# A nanobody against a phage head-tail connector protein

The starting design was a nanobody (VHH) that set all three CDR loops against the helices and loops of its target, a phage head-tail connector protein from Bacillales.

Target: MISNEILEDFKRRLRITHSSENEMITSLLEQSYADIQYKCGHFNLDENIRGKELVLERTRYLYHDAIEYFEERFVNQIHSLGIELSVNGSDDNDTSQLQT

Starting design: QLQLVESGGGLVQAGGSMRLSCAASGFTSINEMGWHRQAPGKQRELVAKINSGGTYYDDSVKGRFTISRDNTKNTVYLQMNSLKVEDTAVYYCAAIDLSGGELYDYWGQGTQVTVSS

Structure prediction before any mutation:
């Protein structure tokens, strides 16, 4: 779920001051959040700084129609988040884990 | 050197037309080009942009402004029709360059557009 706070953080990062793209940007943020969680595991955007940064950066690449360059550029950060979430997720039910 | 140079600004009467140009030099590949504007006392705002996914226009200019790009010259244009006094601003060219998988922002110096009643 993308909060208004996350949407406004993204807009500040890109210096977007209008609201005419808000629905489209929210959709891009939702896509990025789903993709990062698929690759790395479940996390809360409001509580995980590394996860939030990856979602915002993935969305920035999407916004500029450059998504094919995101994964290679952030491969180490994606891997690190996957390790972090697999360790933390062991306290819950069965979790998806990224293994090195 | 990497440069964005705007041209075409000036004084125009309301209802008139004006065409801005922005030439990008030193770039080998530009992912996105666009126009922003900043009116006195306001924040800089996106006016229009163009990339491989298409074009975008702010609601305040839809139907009046047209962005286009000449990829052979790395030049972007903004055709401004039916100009209003509230379109008065400094117009900045912007480019998003993709180098080594990293996105970089570049800005021109700006060109003044003044629309008189």
């Amino acid at each position: 779920m993308i909060s208004n706070e996350i949407l406004e953080d993204f807009k500040r990062r890109l210096r977007i001051t209008h609201s005419s793209e808000n629905e489209m940007i929210t959709s891009l943020l939702e896509q990025s959040y789903a993709d990062i969680q698929y690759k790395c595991g479940h996390f809360n955007l409001d509580e995980n700084i590394r996860g939030k940064e990856l979602v915002l950066e993935r969305t920035r690449y999407l916004y500029h129609d450059a998504i094919e360059y995101f994964e290679e550029r952030f491969v180490n950060q994606i891997h690190s988040l996957g390790i972090e979430l697999s360790v933390n997720g062991s306290d819950d039910n069965d979790t998806s884990q990224l293994q090195t | 050197q990497l440069q964005l140079v705007e041209s075409g600004g000036g004084l125009v009467q309301a209802g008139g037309s004006m065409r801005l140009s922005c030439a990008a030099s030193g770039f080998t590949s530009i992912n996105e080009m666009g126009w922003h504007r900043q009116a006195p006392g306001k924040q800089r705002e996106l006016v229009a942009k163009i990339n491989s996914g298409g074009t975008y226009y702010d609601d305040s200019v839809k139907g009046r402004f047209t962005i286009s790009r000449d990829n052979t010259k790395n030049t972007v244009y903004l055709q401004m029709n039916s100009l209003k006094v509230e379109d008065t601003a400094v117009y900045y060219c912007a480019a998003i360059d993709l180098s080594g998988g990293e996105l970089y922002d570049y800005w021109g110096q700006g060109t003044q557009v003044t629309v008189s009643s």

Numbering is sequential along each chain rather than by an antibody scheme. CDR1 met target His64, CDR2 reached target Ser20, Glu21, Tyr63 and Asp65, and CDR3 lay along the target between Arg60 and Arg73. All structures and outcomes here were computed, with binding judged by a model's rating of the interface rather than measured.

## CDR2 and target Tyr63 to Asp65

The first trial, K49R, replaced a lysine resting against target Tyr63. Predicted affinity increased, and the edit was kept. Arg49 retained that contact, formed a salt bridge with target Glu21 and hydrogen-bonded to both backbone and side chain of Tyr63, while binder Leu46 gained contact with target His18. Arginine's broad guanidinium group probably let it serve several partners at once.

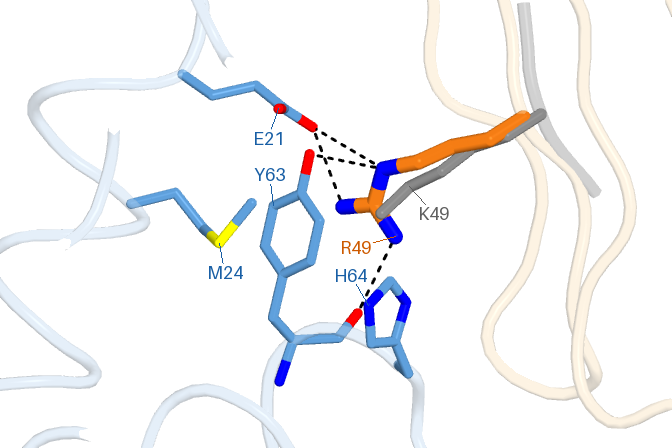
K49R, with the old side chain gray, the new one orange, and target Glu21, Met24, Tyr63 and His64 blue. Throughout, dashed lines are the polar contacts of just the one model drawn; a bond that most other predictions lack is treated as absent in the text.

N51H changed an asparagine lying against target Asp65. The modelled interaction got weaker, so Asn51 stayed. Histidine touched the same residue, and the contacts did not explain the loss.

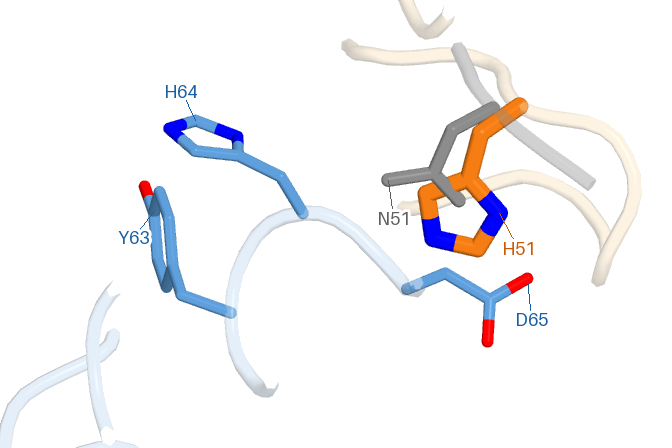
N51H beside target Tyr63, His64 and Asp65.

G53R altered a glycine whose backbone hydrogen-bonded to target Asp65. By the score, it was inferior to the best design so far. Arg53 bonded to the backbone of target Leu62 instead. Binder Trp107 met target Arg15, but binder Leu46 left target His18, and binder Leu103 lost a backbone hydrogen bond to target Arg60. The added bulk may have shifted the whole nanobody.

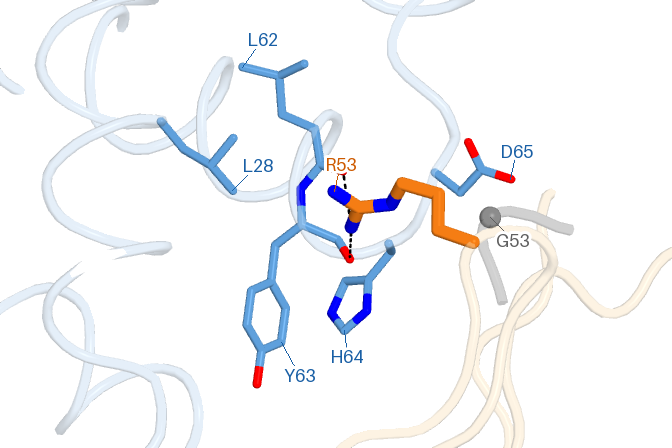
G53R near target Leu62, Tyr63, His64 and Asp65.

## Around target His64

I96R put a charge in place of a CDR3 isoleucine touching target His64. Predicted binding was far weaker. Arg96 still touched His64, and binder Leu103 gained a backbone hydrogen bond to target Tyr61, while binder Leu46 lost target His18. A likely cost was burying a positive charge without an acidic partner on the target.

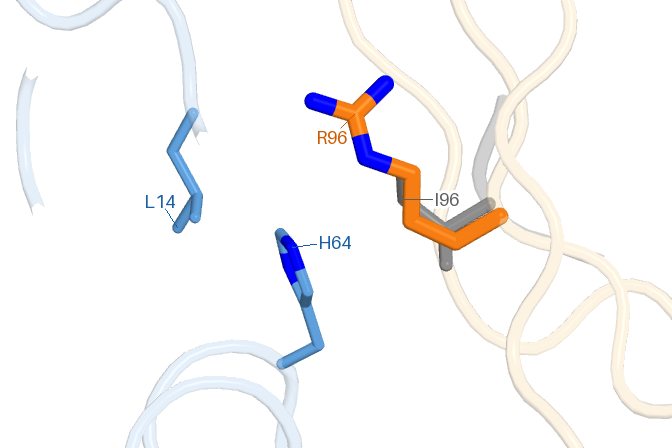
I96R with target Leu14 and His64.

In CDR1, E32Q neutralized a glutamate that lay against target His64 and hydrogen-bonded to it. Predicted affinity decreased sharply. The variant could not be placed reliably, so its contacts were unknown. Since glutamine has nearly the same shape, the carboxylate itself probably mattered.

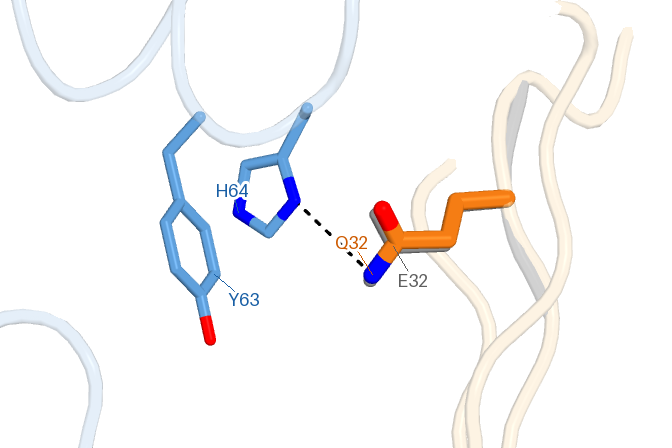
E32Q with target Tyr63 and His64.

## CDR3 along the target helices

G101L added a side chain where glycine offered only a backbone hydrogen bond to target Tyr61. The modelled interaction got stronger, making K49R+G101L the best design so far. Leu101 preserved the bond and settled against target Tyr69, Glu72 and Arg73. It probably covered unused surface, since even charged residues have nonpolar stems that suit a leucine.

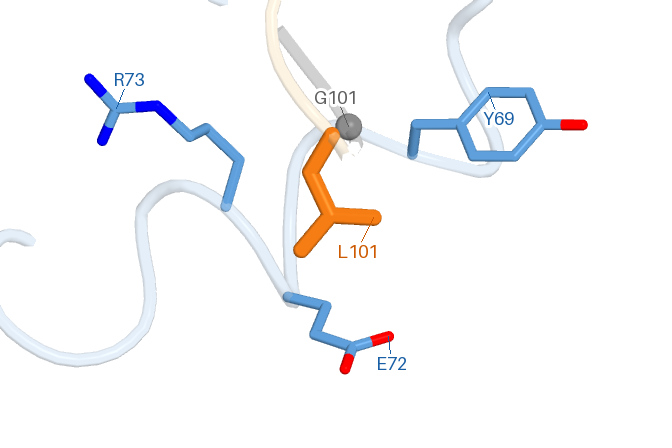
G101L beside target Tyr69, Glu72 and Arg73.

L98F enlarged a leucine in contact with target Tyr69. The edit was expected to hurt binding and was dropped. Phe98 also met Tyr69, but binder Leu103 no longer nestled against target Arg60, suggesting that the ring displaced the loop.

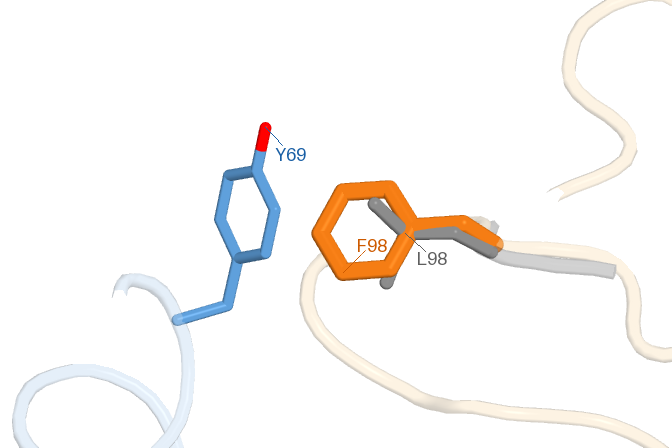
L98F beside target Tyr69.

L103I reshaped a leucine that sat among target Arg60, Tyr61, His64 and Ala66, its backbone hydrogen-bonded to Arg60. Predicted affinity decreased. Ile103 held the bond but lost the close fit with Arg60 and Ala66. Branching nearer the backbone apparently filled this hollow less well.

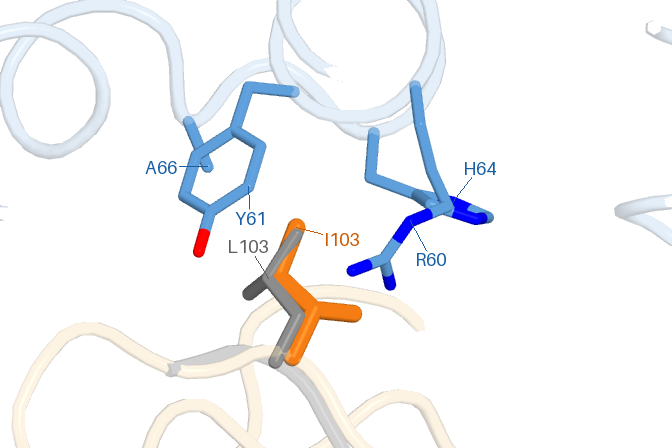
L103I among target Arg60, Tyr61, His64 and Ala66.

## Polar positions in CDR1 and CDR2

N31Y replaced an asparagine hydrogen-bonded to the backbone of target His64. Predicted binding was weaker. Tyr31 traded that bond for contact with target Ala66 and Tyr69, including a hydrogen bond to the latter. The large, rigid ring may have fitted awkwardly despite these additions.

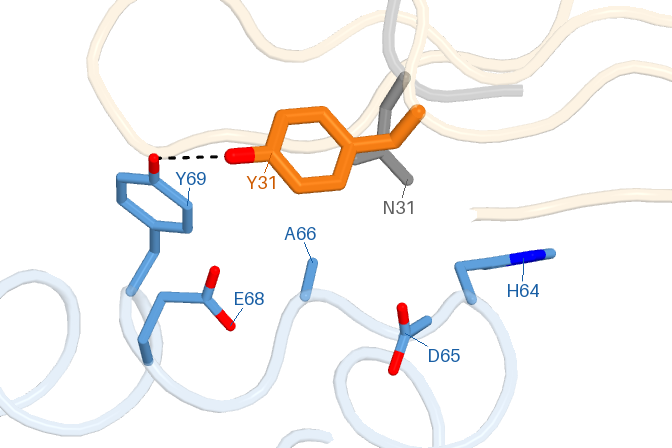
N31Y near target His64, Ala66 and Tyr69.

D58L changed an aspartate that only grazed target His18 and Ser20. Predicted affinity was essentially unchanged, and Asp58 stayed. Leu58 leaned on His18, perhaps too peripheral a gain to matter.

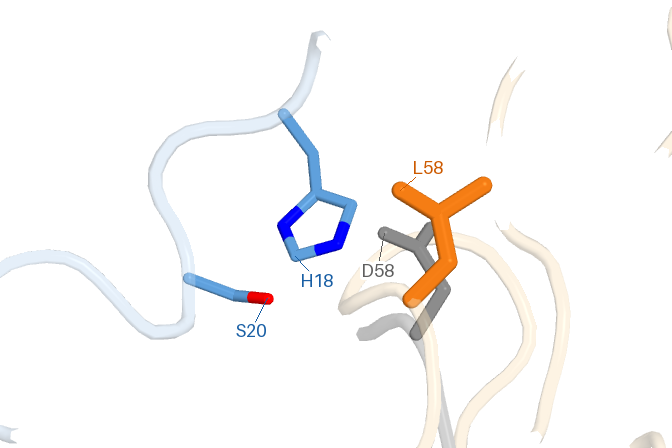
D58L beside target His18 and Ser20.

E32L made the glutamate bonded to target His64 nonpolar. The result was far inferior by the score. Leu32 scarcely reached His64, and binder Gln43 parted from target Thr17. Hydrogen bonds also vanished between binder Arg49 and the target Tyr63 backbone, and between binder Gly53 and target Asp65. Together with E32Q, this suggested that the carboxylate anchored the wider interface.

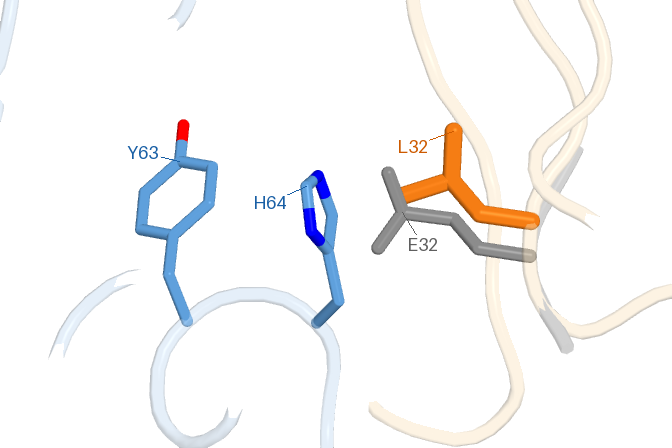
E32L with target Tyr63 and His64.

N31S shortened the asparagine that bonded to the target His64 backbone. The modelled interaction held about steady, and the edit was not adopted. Ser31 merely brushed His64, so that hydrogen bond was probably worth little.

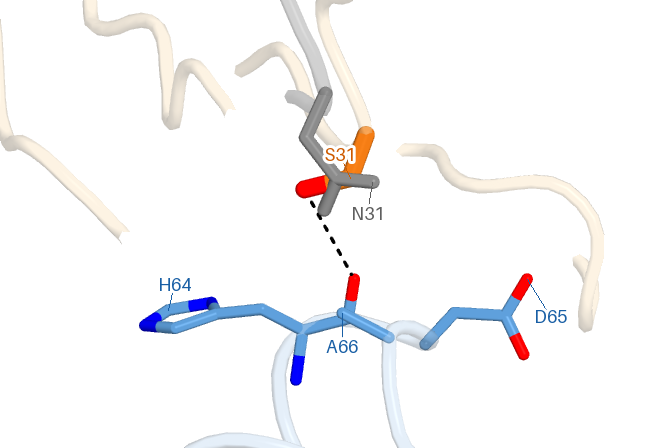
N31S near target His64, Asp65 and Ala66.

## The nonpolar side chains of CDR3

I96V trimmed the isoleucine against target His64. It made no clear difference to predicted binding, and Ile96 remained. Valine maintained the contact. Set beside I96R, this implied that a compact nonpolar group was enough here.

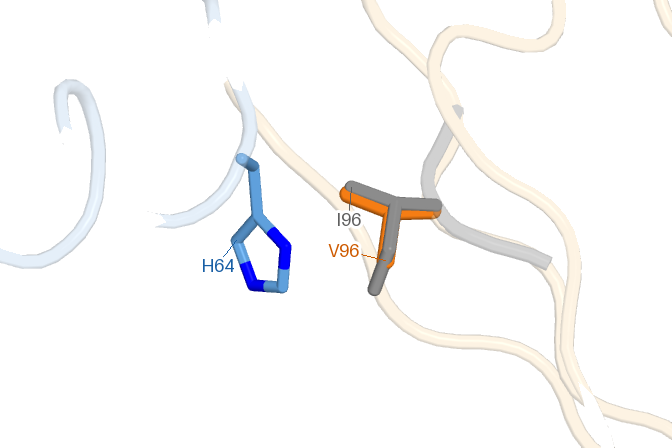
I96V beside target His64.

L103F put a ring where leucine touched target Arg60, Tyr61, His64 and Ala66. The modelled interaction weakened. Phe103 reached the same residues but lost the backbone hydrogen bond to Arg60. Binder Glu102 gave up a salt bridge to target Arg60 while gaining contact with target Arg73. The extra volume probably pushed the loop out of position.

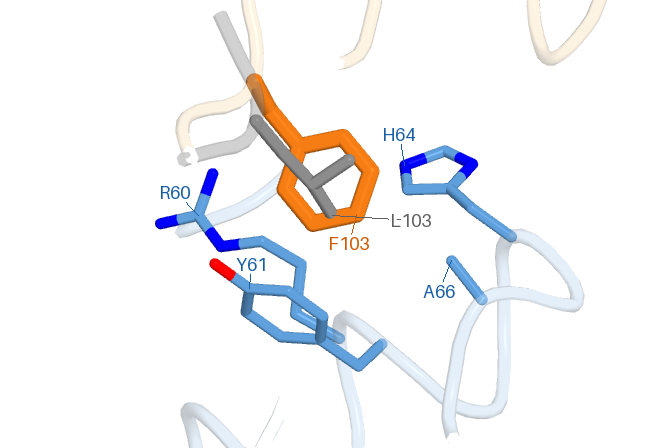
L103F among target Arg60, Tyr61, His64 and Ala66.

L103V shortened the same leucine in its hollow between target Arg60 and Ala66. This time the decrease in predicted affinity was large. Val103 touched only target Tyr61, and both its backbone bond and binder Glu102's salt bridge to Arg60 were gone. Across the variants, the site appeared to need leucine's particular length and branching.

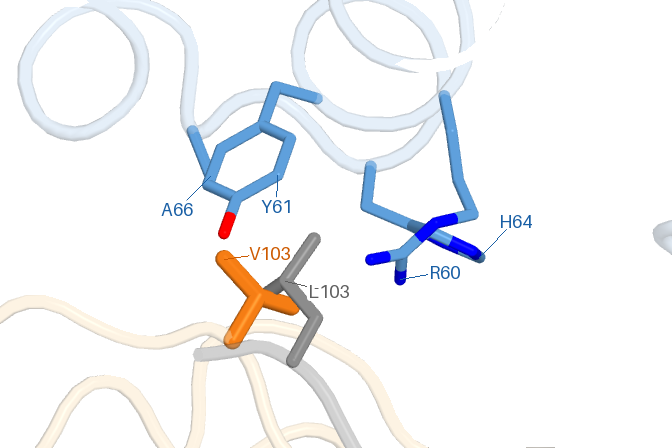
L103V among target Arg60, Tyr61, His64 and Ala66.

## Beside target Asp65 and Ala66

N31Q lengthened the asparagine bonded to the target His64 backbone by one carbon. Predicted binding was stronger, and the edit joined the best design so far. Gln31 gave up the bond and rested on target Ala66. A flexible chain may have reached surface that serine could not, without tyrosine's bulk, although tyrosine also touched Ala66 and contacts alone did not explain the difference.

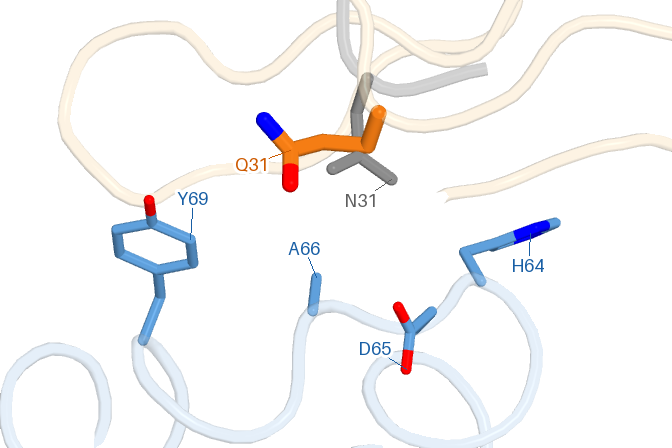
N31Q near target His64, Asp65, Ala66 and Tyr69.

G53H added a ring to the glycine whose backbone bonded to target Asp65. The edit was expected to hurt, and Gly53 stayed. His53 touched Asp65 and bonded to it through its side chain instead, while binder Leu103 lost its backbone bond to target Arg60. G53R had broken that same bond, suggesting that bulk here disturbed the seating of CDR3.

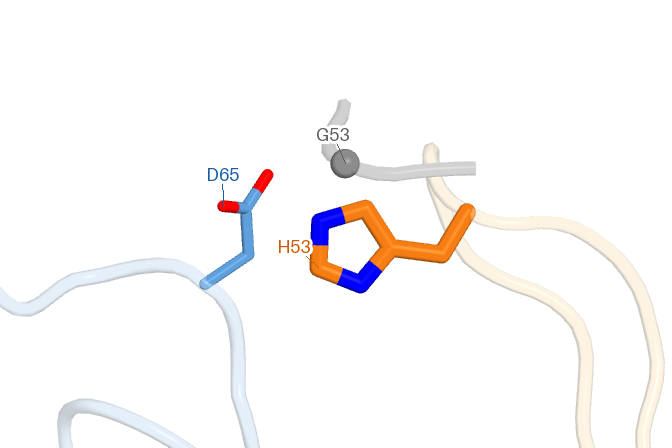
G53H beside target Asp65.

## The whole interface

The best design overall was N31Q+K49R+G101L. Its predicted binding was far stronger than that of the start, and its interface was modelled with confidence.

Final design: QLQLVESGGGLVQAGGSMRLSCAASGFTSIQEMGWHRQAPGKQRELVARINSGGTYYDDSVKGRFTISRDNTKNTVYLQMNSLKVEDTAVYYCAAIDLSGLELYDYWGQGTQVTVSS

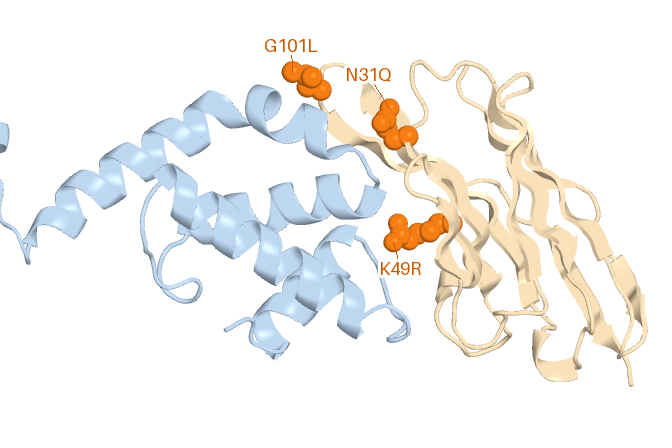
The final complex, with the target pale blue, the binder pale orange and the side chains changed by N31Q+K49R+G101L as orange spheres.

The predictions favor a binder that surrounds target His64 with a glutamate at position 32, a leucine at 103 and a compact nonpolar residue, isoleucine or valine, at 96. Around that core, they favor arginine at 49 to link target Glu21 and Tyr63, leucine at 101 to cover target Tyr69, Glu72 and Arg73, and glutamine at 31 against target Ala66. Binder position 58 tolerated either aspartate or leucine.

On the binder, the predictions argue most strongly against removing the carboxylate at 32, placing arginine at 96 or shrinking Leu103. They also disfavor isoleucine or phenylalanine at 103, large side chains in place of Gly53, and the rings tried at 31, 51 and 98. They reward added contact mainly when it leaves the core around target His64 and the CDR3 contacts with target Arg60 undisturbed.